User: The target is cyanate hydratase from Laccaria bicolor: MSFASAPTVPTNTSHYADLPAASSALFQAKARRGLTFDQIAKAIGKDEVWLAAAFYGQARFTEDELITVGEVLGIGSSELVSQLGSHWWPNRGLGPMPPTDPVIYRLYESVLVYGHAIKAVIHEKFGDGIMSMIDCKINVERKEDPKGDRVLLTFDGKFLPYARW

The starting nanobody, numbered sequentially, is: QVQLQESGGGLVQAGGSLRLSCTTSGFTSSISGMSWFRQAPGEEREFVGRISLKDGIARYADSVKGRFTISRDNAKNTFYLQMNSLKTEDTAVYYCAASDSKTAELYWGQGTQVTVSS

The two are predicted to dock like this:
Amino acid sequence: MSFASAPTVPTNTSHYADLPAASSALFQAKARRGLTFDQIAKAIGKDEVWLAAAFYGQARFTEDELITVGEVLGIGSSELVSQLGSHWWPNRGLGPMPPTDPVIYRLYESVLVYGHAIKAVIHEKFGDGIMSMIDCKINVERKEDPKGDRVLLTFDGKFLPYARW
Amino acid sequence: QVQLQESGGGLVQAGGSLRLSCTTSGFTSSISGMSWFRQAPGEEREFVGRISLKDGIARYADSVKGRFTISRDNAKNTFYLQMNSLKTEDTAVYYCAASDSKTAELYWGQGTQVTVSS
């Protein structure tokens, strides 16, 4: 609840309210077309999670990609290019920390509970380094199960050793 | 003034083939590529495929991949959509669309009807 009664029903997009206007246009056109992220991503040869990240201003389209996405969505791309084109860079890192959205919070919870265990196993297998979030592909899949479907979340990231200097 | 004109639509039996053409004129600068859309009765326009003029690569919606091919005739400012192995669900008005590479404005053709009978 806001501390004042909401004068209009908010869209409940508080962390989305910080996104460029172009992001709102992309989401609205996607909804109007009934397209999935995967369908749009295939038109530019990208993966669906990357495409979704770009809609949230967390990855950068090339101008050719903006033109193509605009055409796929049936909207002119002049404003998309103006806002998200060559003079714009993502401001990476959305939302509050810790996250308050239940879906996102469970990802954060995994780091709190298992982060050190995961780190220890990475070191045993790879040595002194990190898994890159710059060179990382993320995949989300449904894993069917009679007791209820499971979310299979895969991070495929390059191992980067710490330099010795 | 910018114009896109589709042609080549018509009636064809399932399993058959049809080639659509899209002729361009009036662009003040080059276009970045050519996209094809279709709209079935009672539905929104659906992306079919696009050819980029920058790299010549064509990409397609899953529903038509392997059956449709987009090509270009540079000499005539004409783009083609070759439709093979047609299905009744391919029945739609087909549109071409292009963006001006300088202004990024999107322009649409008027559409051409394709009807696939069983």

Model: All structures and binding effects here are a prediction model's presumably reasonable guesses, not measurements.

User: What do I31L, M34L, T103A and A104S do to the nanobody?

Model: I31 and M34 have no stable target contacts, T103 grazes target S78, and A104 lies against target S77 and S78, bonding to S77's backbone. The prediction is essentially unchanged, so the start remains the running best. A103 gains backbone bonding to S78 while S104 loses it to S77, possibly an even trade.

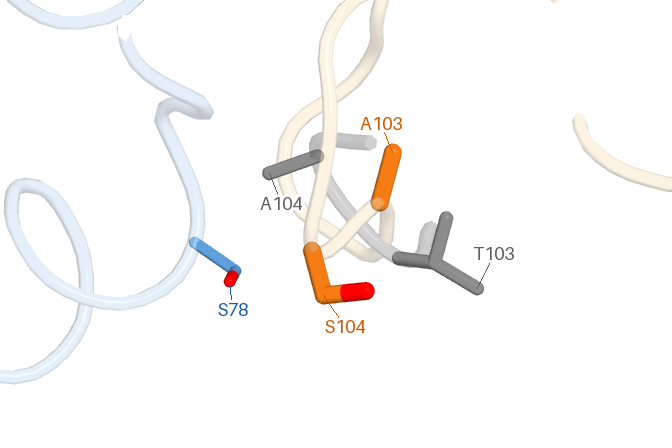
A104S and T103A near target S78, with old side chains gray, new ones orange and target residues blue. These views use one predicted model apiece and draw its polar contacts as dashes; the text follows the consensus of the predictions, so the two can differ.

User: What about S52N with T103S?

Model: S52 has no steady partner, and T103 only brushes target S78. This is a predicted loss. The binder cannot be placed reliably, and the old contacts don't explain why.

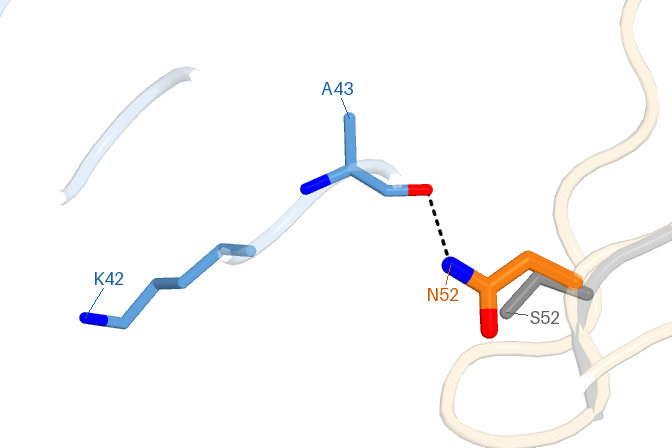
S52N with target K42 and A43.

User: And S35Y, A98N, A104Y and L106T?

Model: S35 hydrogen-bonds to target E71, which A98 skims. A104 holds target S77, and L106 covers target E71 and the G74–I75–G76 loop. The variant brings a predicted loss, with an uncertain pose. The tyrosines may crowd sites suited to small residues.

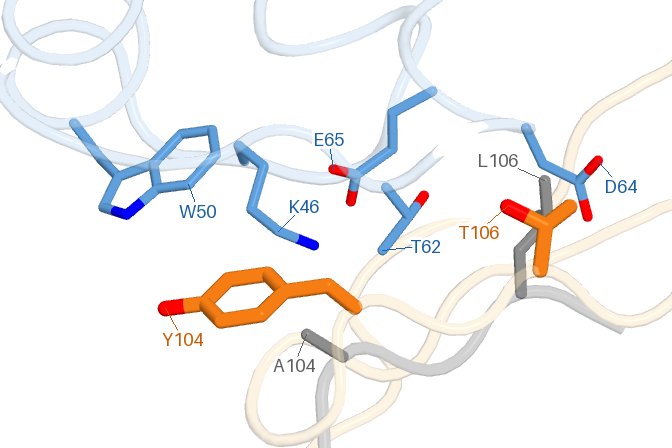
A104Y and L106T with target K46, W50 and D64.

User: How do R50V and L106N fare?

Model: R50 forms a salt bridge with target E71 and a hydrogen bond with target T68, while L106 rests on that loop. A loss is predicted, and no dependable arrangement emerges. Removing both a charge pair and nonpolar packing is a plausible cause.

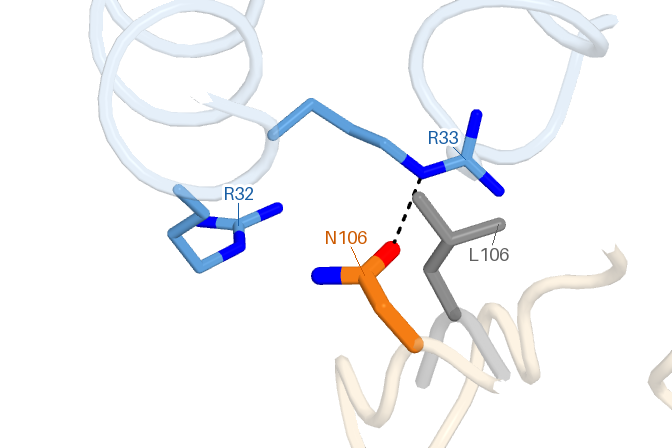
L106N with target R32 and R33.

User: What about S35Q, K54H, S99Y and A104N?

Model: Both serines hydrogen-bond to target E71, A104 bonds to target S77, and K54 has no lasting contact. The result is a predicted loss, with the placement unresolved. Larger side chains may not fit where the short hydroxyls meet E71.

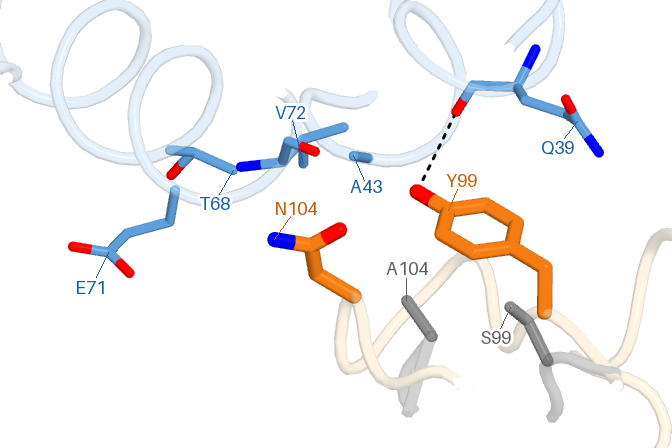
A104N and S99Y with target T68, E71 and V72.

User: And L106I alone?

Model: L106 sits against target E71 and G74 through G76. The swap gives a predicted loss and no trustworthy pose. Isoleucine branches closer to the backbone, which might fit poorly in this version of the binder's CDR3 loop.

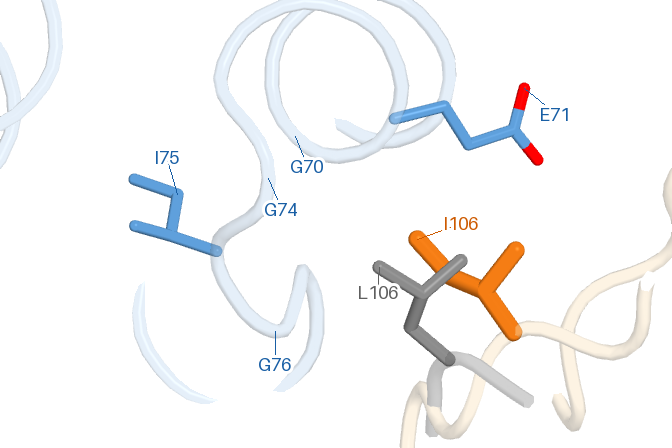
L106I beside target E71 and G74 through G76.

User: What if L106I comes with S101E, T103S and A104S?

Model: S101 has no steady contact, T103 grazes target S78, A104 bonds to target S77, and L106 covers the target loop. Together they yield a predicted gain and become the running best. The pose shifts: I106 takes over leucine's contacts, S103 makes a backbone hydrogen bond with S78, and the S77 bonds go. Binder R50 leaves target T68 for I67 and a salt bridge with D64. The neighboring changes may let isoleucine seat properly, though none can be credited alone.

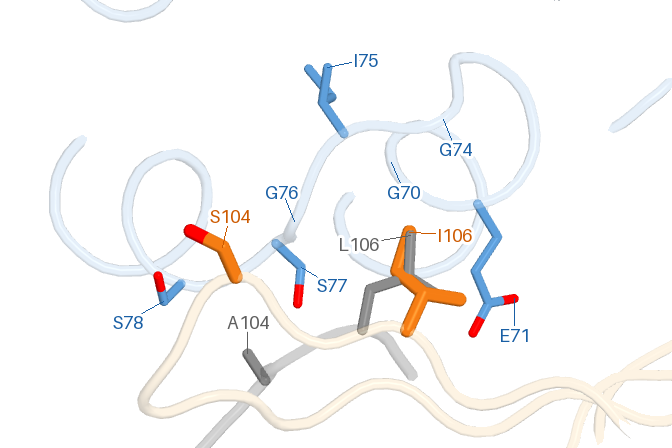
L106I and A104S beside target E71 and G74 through S78.

User: What does reverting with I106L do?

Model: I106 lies on target E71 and G74 through G76. A large loss is predicted, without a reliable pose. Leucine is favored in the starting CDR3 and isoleucine in this one, so the preferred shape apparently depends on its neighbors.

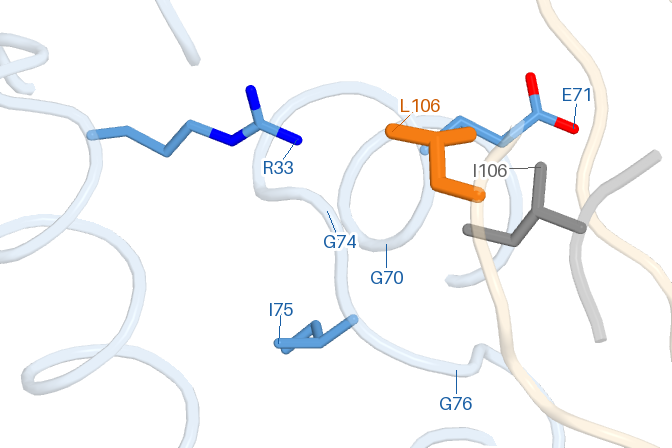
I106L with target E71 and G74 through G76.

User: How about S52D, S99L, E101T and I106F?

Model: S52 and E101 lightly touch target D64 and S78, respectively; S99 bonds to target E71, and I106 covers the loop. This variant suffers a large predicted loss, its placement unclear. Leucine lacks serine's hydroxyl, aspartate could repel D64, and phenylalanine may be too bulky.

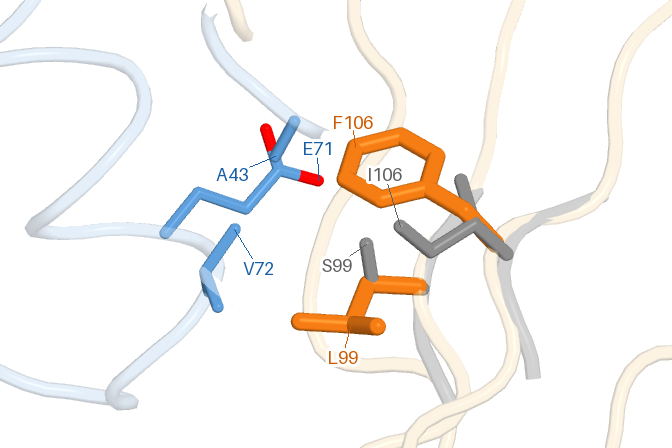
I106F and S99L with target A43, E71 and V72.

User: And E101W?

Model: E101 just reaches target S78. The predicted outcome is about level. Tryptophan only skims target S77 and S78, perhaps burying too little of its ring to matter.

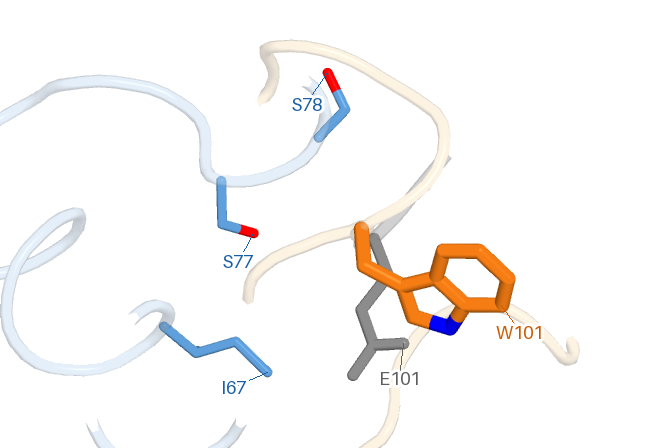
E101W near target I67, S77 and S78.

User: What about S35R, A97H, S103H and S104Q?

Model: S35 bonds to target E71, which A97 brushes; S103 bonds to target S78, and S104 grazes target G76 and S78. The predicted loss is large, and no pose is convincing. Arginine could complement E71's charge, but these larger residues probably overfill the space.

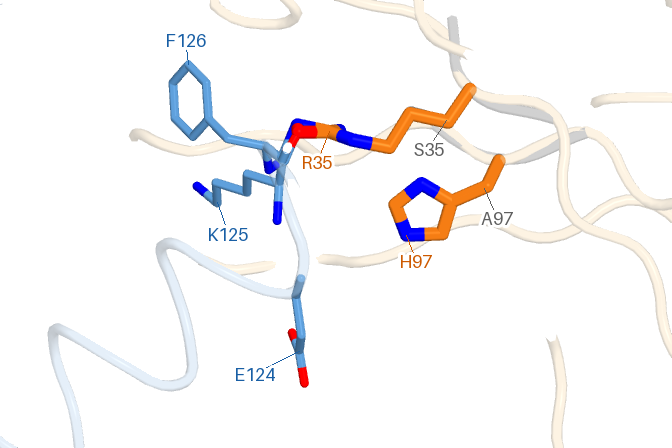
S35R and A97H with target E124, K125 and F126.

User: What happens with M34L and S52N?

Model: M34 has no stable contact, and S52 barely reaches target D64. Neither gain nor loss is predicted. The longer N52 hydrogen-bonds to D64, but binder E44 loses its salt bridge with target R33, possibly offsetting that.

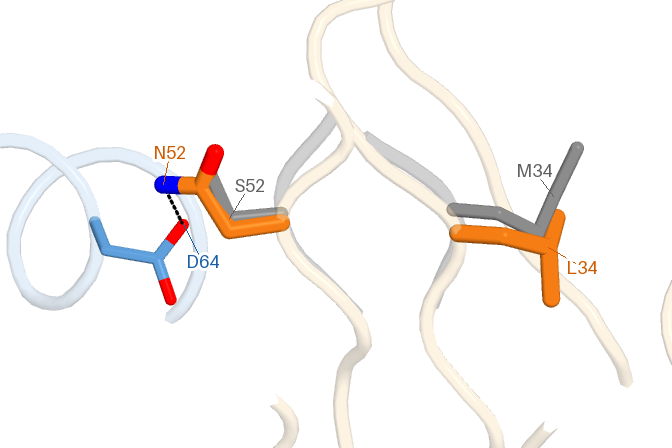
S52N and M34L with target D64.

User: And M34L with L53F?

Model: Neither old residue steadily touches the target. The prediction stays about the same. Their replacements make no lasting contact either, which may explain the indifference.

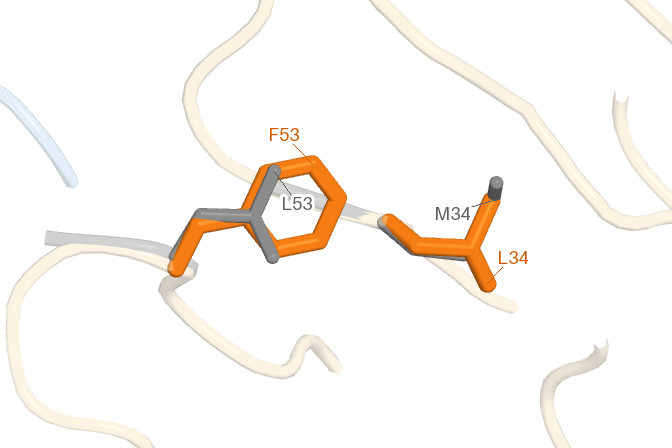
M34L and L53F, with no target residue close enough to draw.

User: What about pairing S52N with L53F?

Model: S52 grazes target D64, while L53 has no regular partner. The pair earns a predicted gain and joins the running best. N52's amide bonds to D64, binder S99 settles against target E71, and F53 makes no steady contact. Neither change helps alongside M34L, and the contacts don't fully explain why they help together.

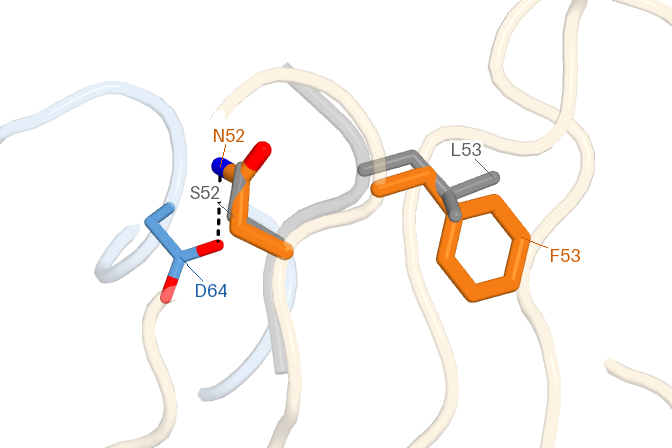
S52N and L53F with target D64.

User: How does E101Y do?

Model: In the running best, E101 leans on target I67 but sits near target E63, another negative charge. A gain is predicted, and tyrosine is carried forward. Y101 rests against target V81, and binder S103 adds a backbone-to-backbone bond with target S78. Relief of charge repulsion may contribute.

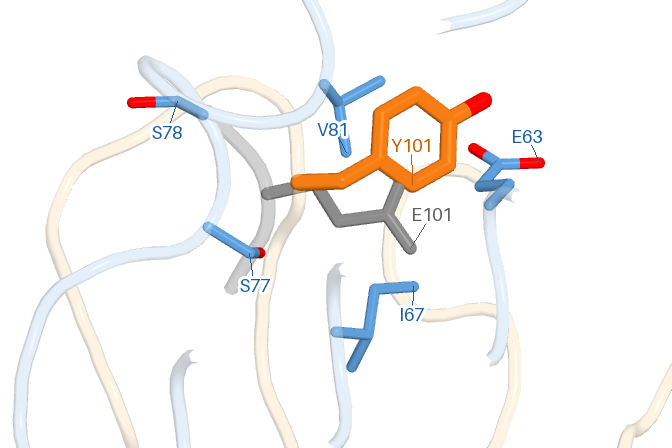
E101Y among target E63, I67, S78 and V81.

User: And Y101S?

Model: Y101 contacts target V81. The change is predicted to be roughly neutral, so tyrosine stays. Serine merely brushes target E63, S77 and S78, suggesting that losing the negative charge matters more here than gaining a ring.

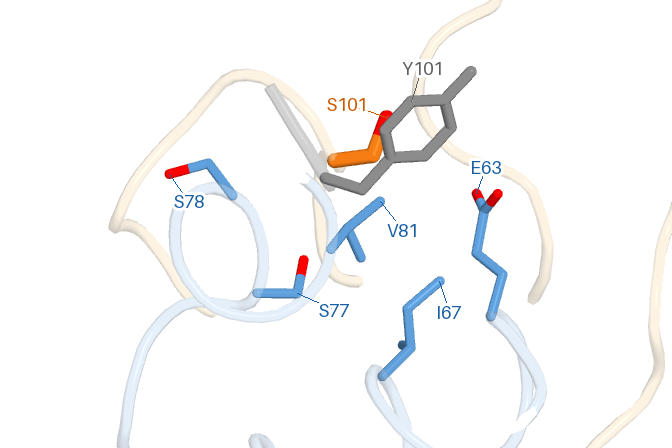
Y101S near target E63, S77, S78 and V81.

User: What about K54S, S99L, Y101E and I106F?

Model: K54 lacks a steady partner, S99 bonds to target E71, Y101 meets target V81, and I106 covers the target loop. The outcome is a large predicted loss with no credible placement. S99L and I106F also occur together in an earlier large loss, making them suspects, and glutamate may restore repulsion with target E63.

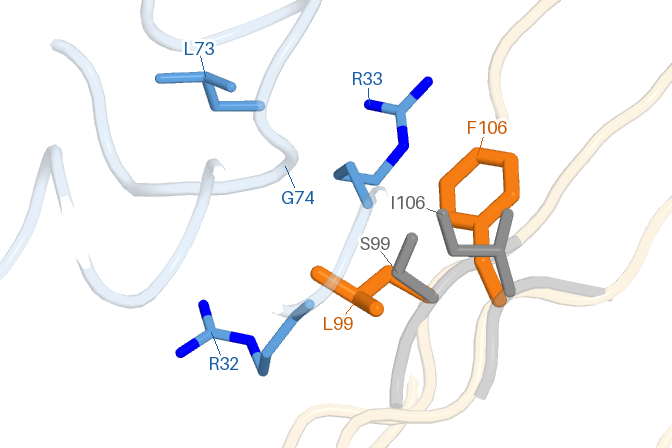
I106F and S99L with target R32, R33, L73 and G74.

User: And N52S with Y101Q?

Model: N52 bonds to target D64, and Y101 lies against target V81. The prediction is about even, leaving the running best in place. S52 gives up the D64 bond, but Q101 bonds to target E63 and contacts target I67, perhaps compensating.

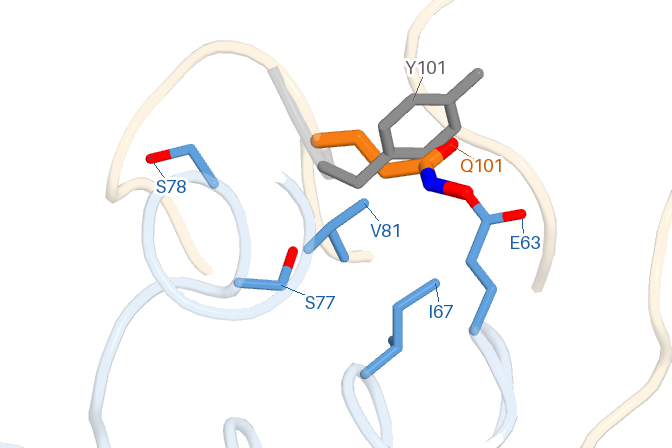
Y101Q near target E63, I67 and V81.

User: Which design is best overall?

Model: It carries S52N, L53F, S101Y, T103S, A104S and L106I, a large predicted gain over the start, with moderate confidence in its interface: QVQLQESGGGLVQAGGSLRLSCTTSGFTSSISGMSWFRQAPGEEREFVGRINFKDGIARYADSVKGRFTISRDNAKNTFYLQMNSLKTEDTAVYYCAASDYKSSEIYWGQGTQVTVSS

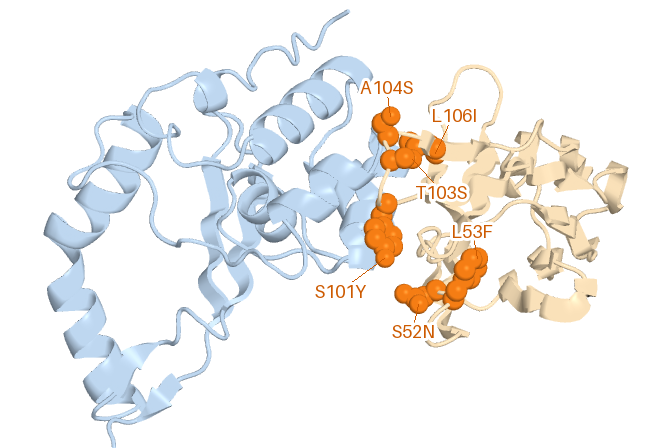
The final complex, with the target pale blue, the binder pale orange and side chains differing from the start as orange spheres.

User: What does this target want from a binder?

Model: The predictions favor hydrogen-bond donors and positive charges facing the target's acidic helix. Binder S35 and S99 offer small hydroxyls to target E71, binder N52 and R59 engage target D64, and binder R50 bridges both acids. The binder's aromatic F37 and F47 supply packing, around target V72 and A43, respectively.

Along target G74 through S78, they favor binder I106 in combination with small S103 and S104. Binder position 101 accepts varied uncharged residues, although tryptophan brings no gain in an earlier background.

They disfavor variants that put bulky residues at binder positions 35, 99 or 104, remove R50, or place polar or aromatic residues at 106. Those warnings come from combined changes, so each one's individual cost is uncertain.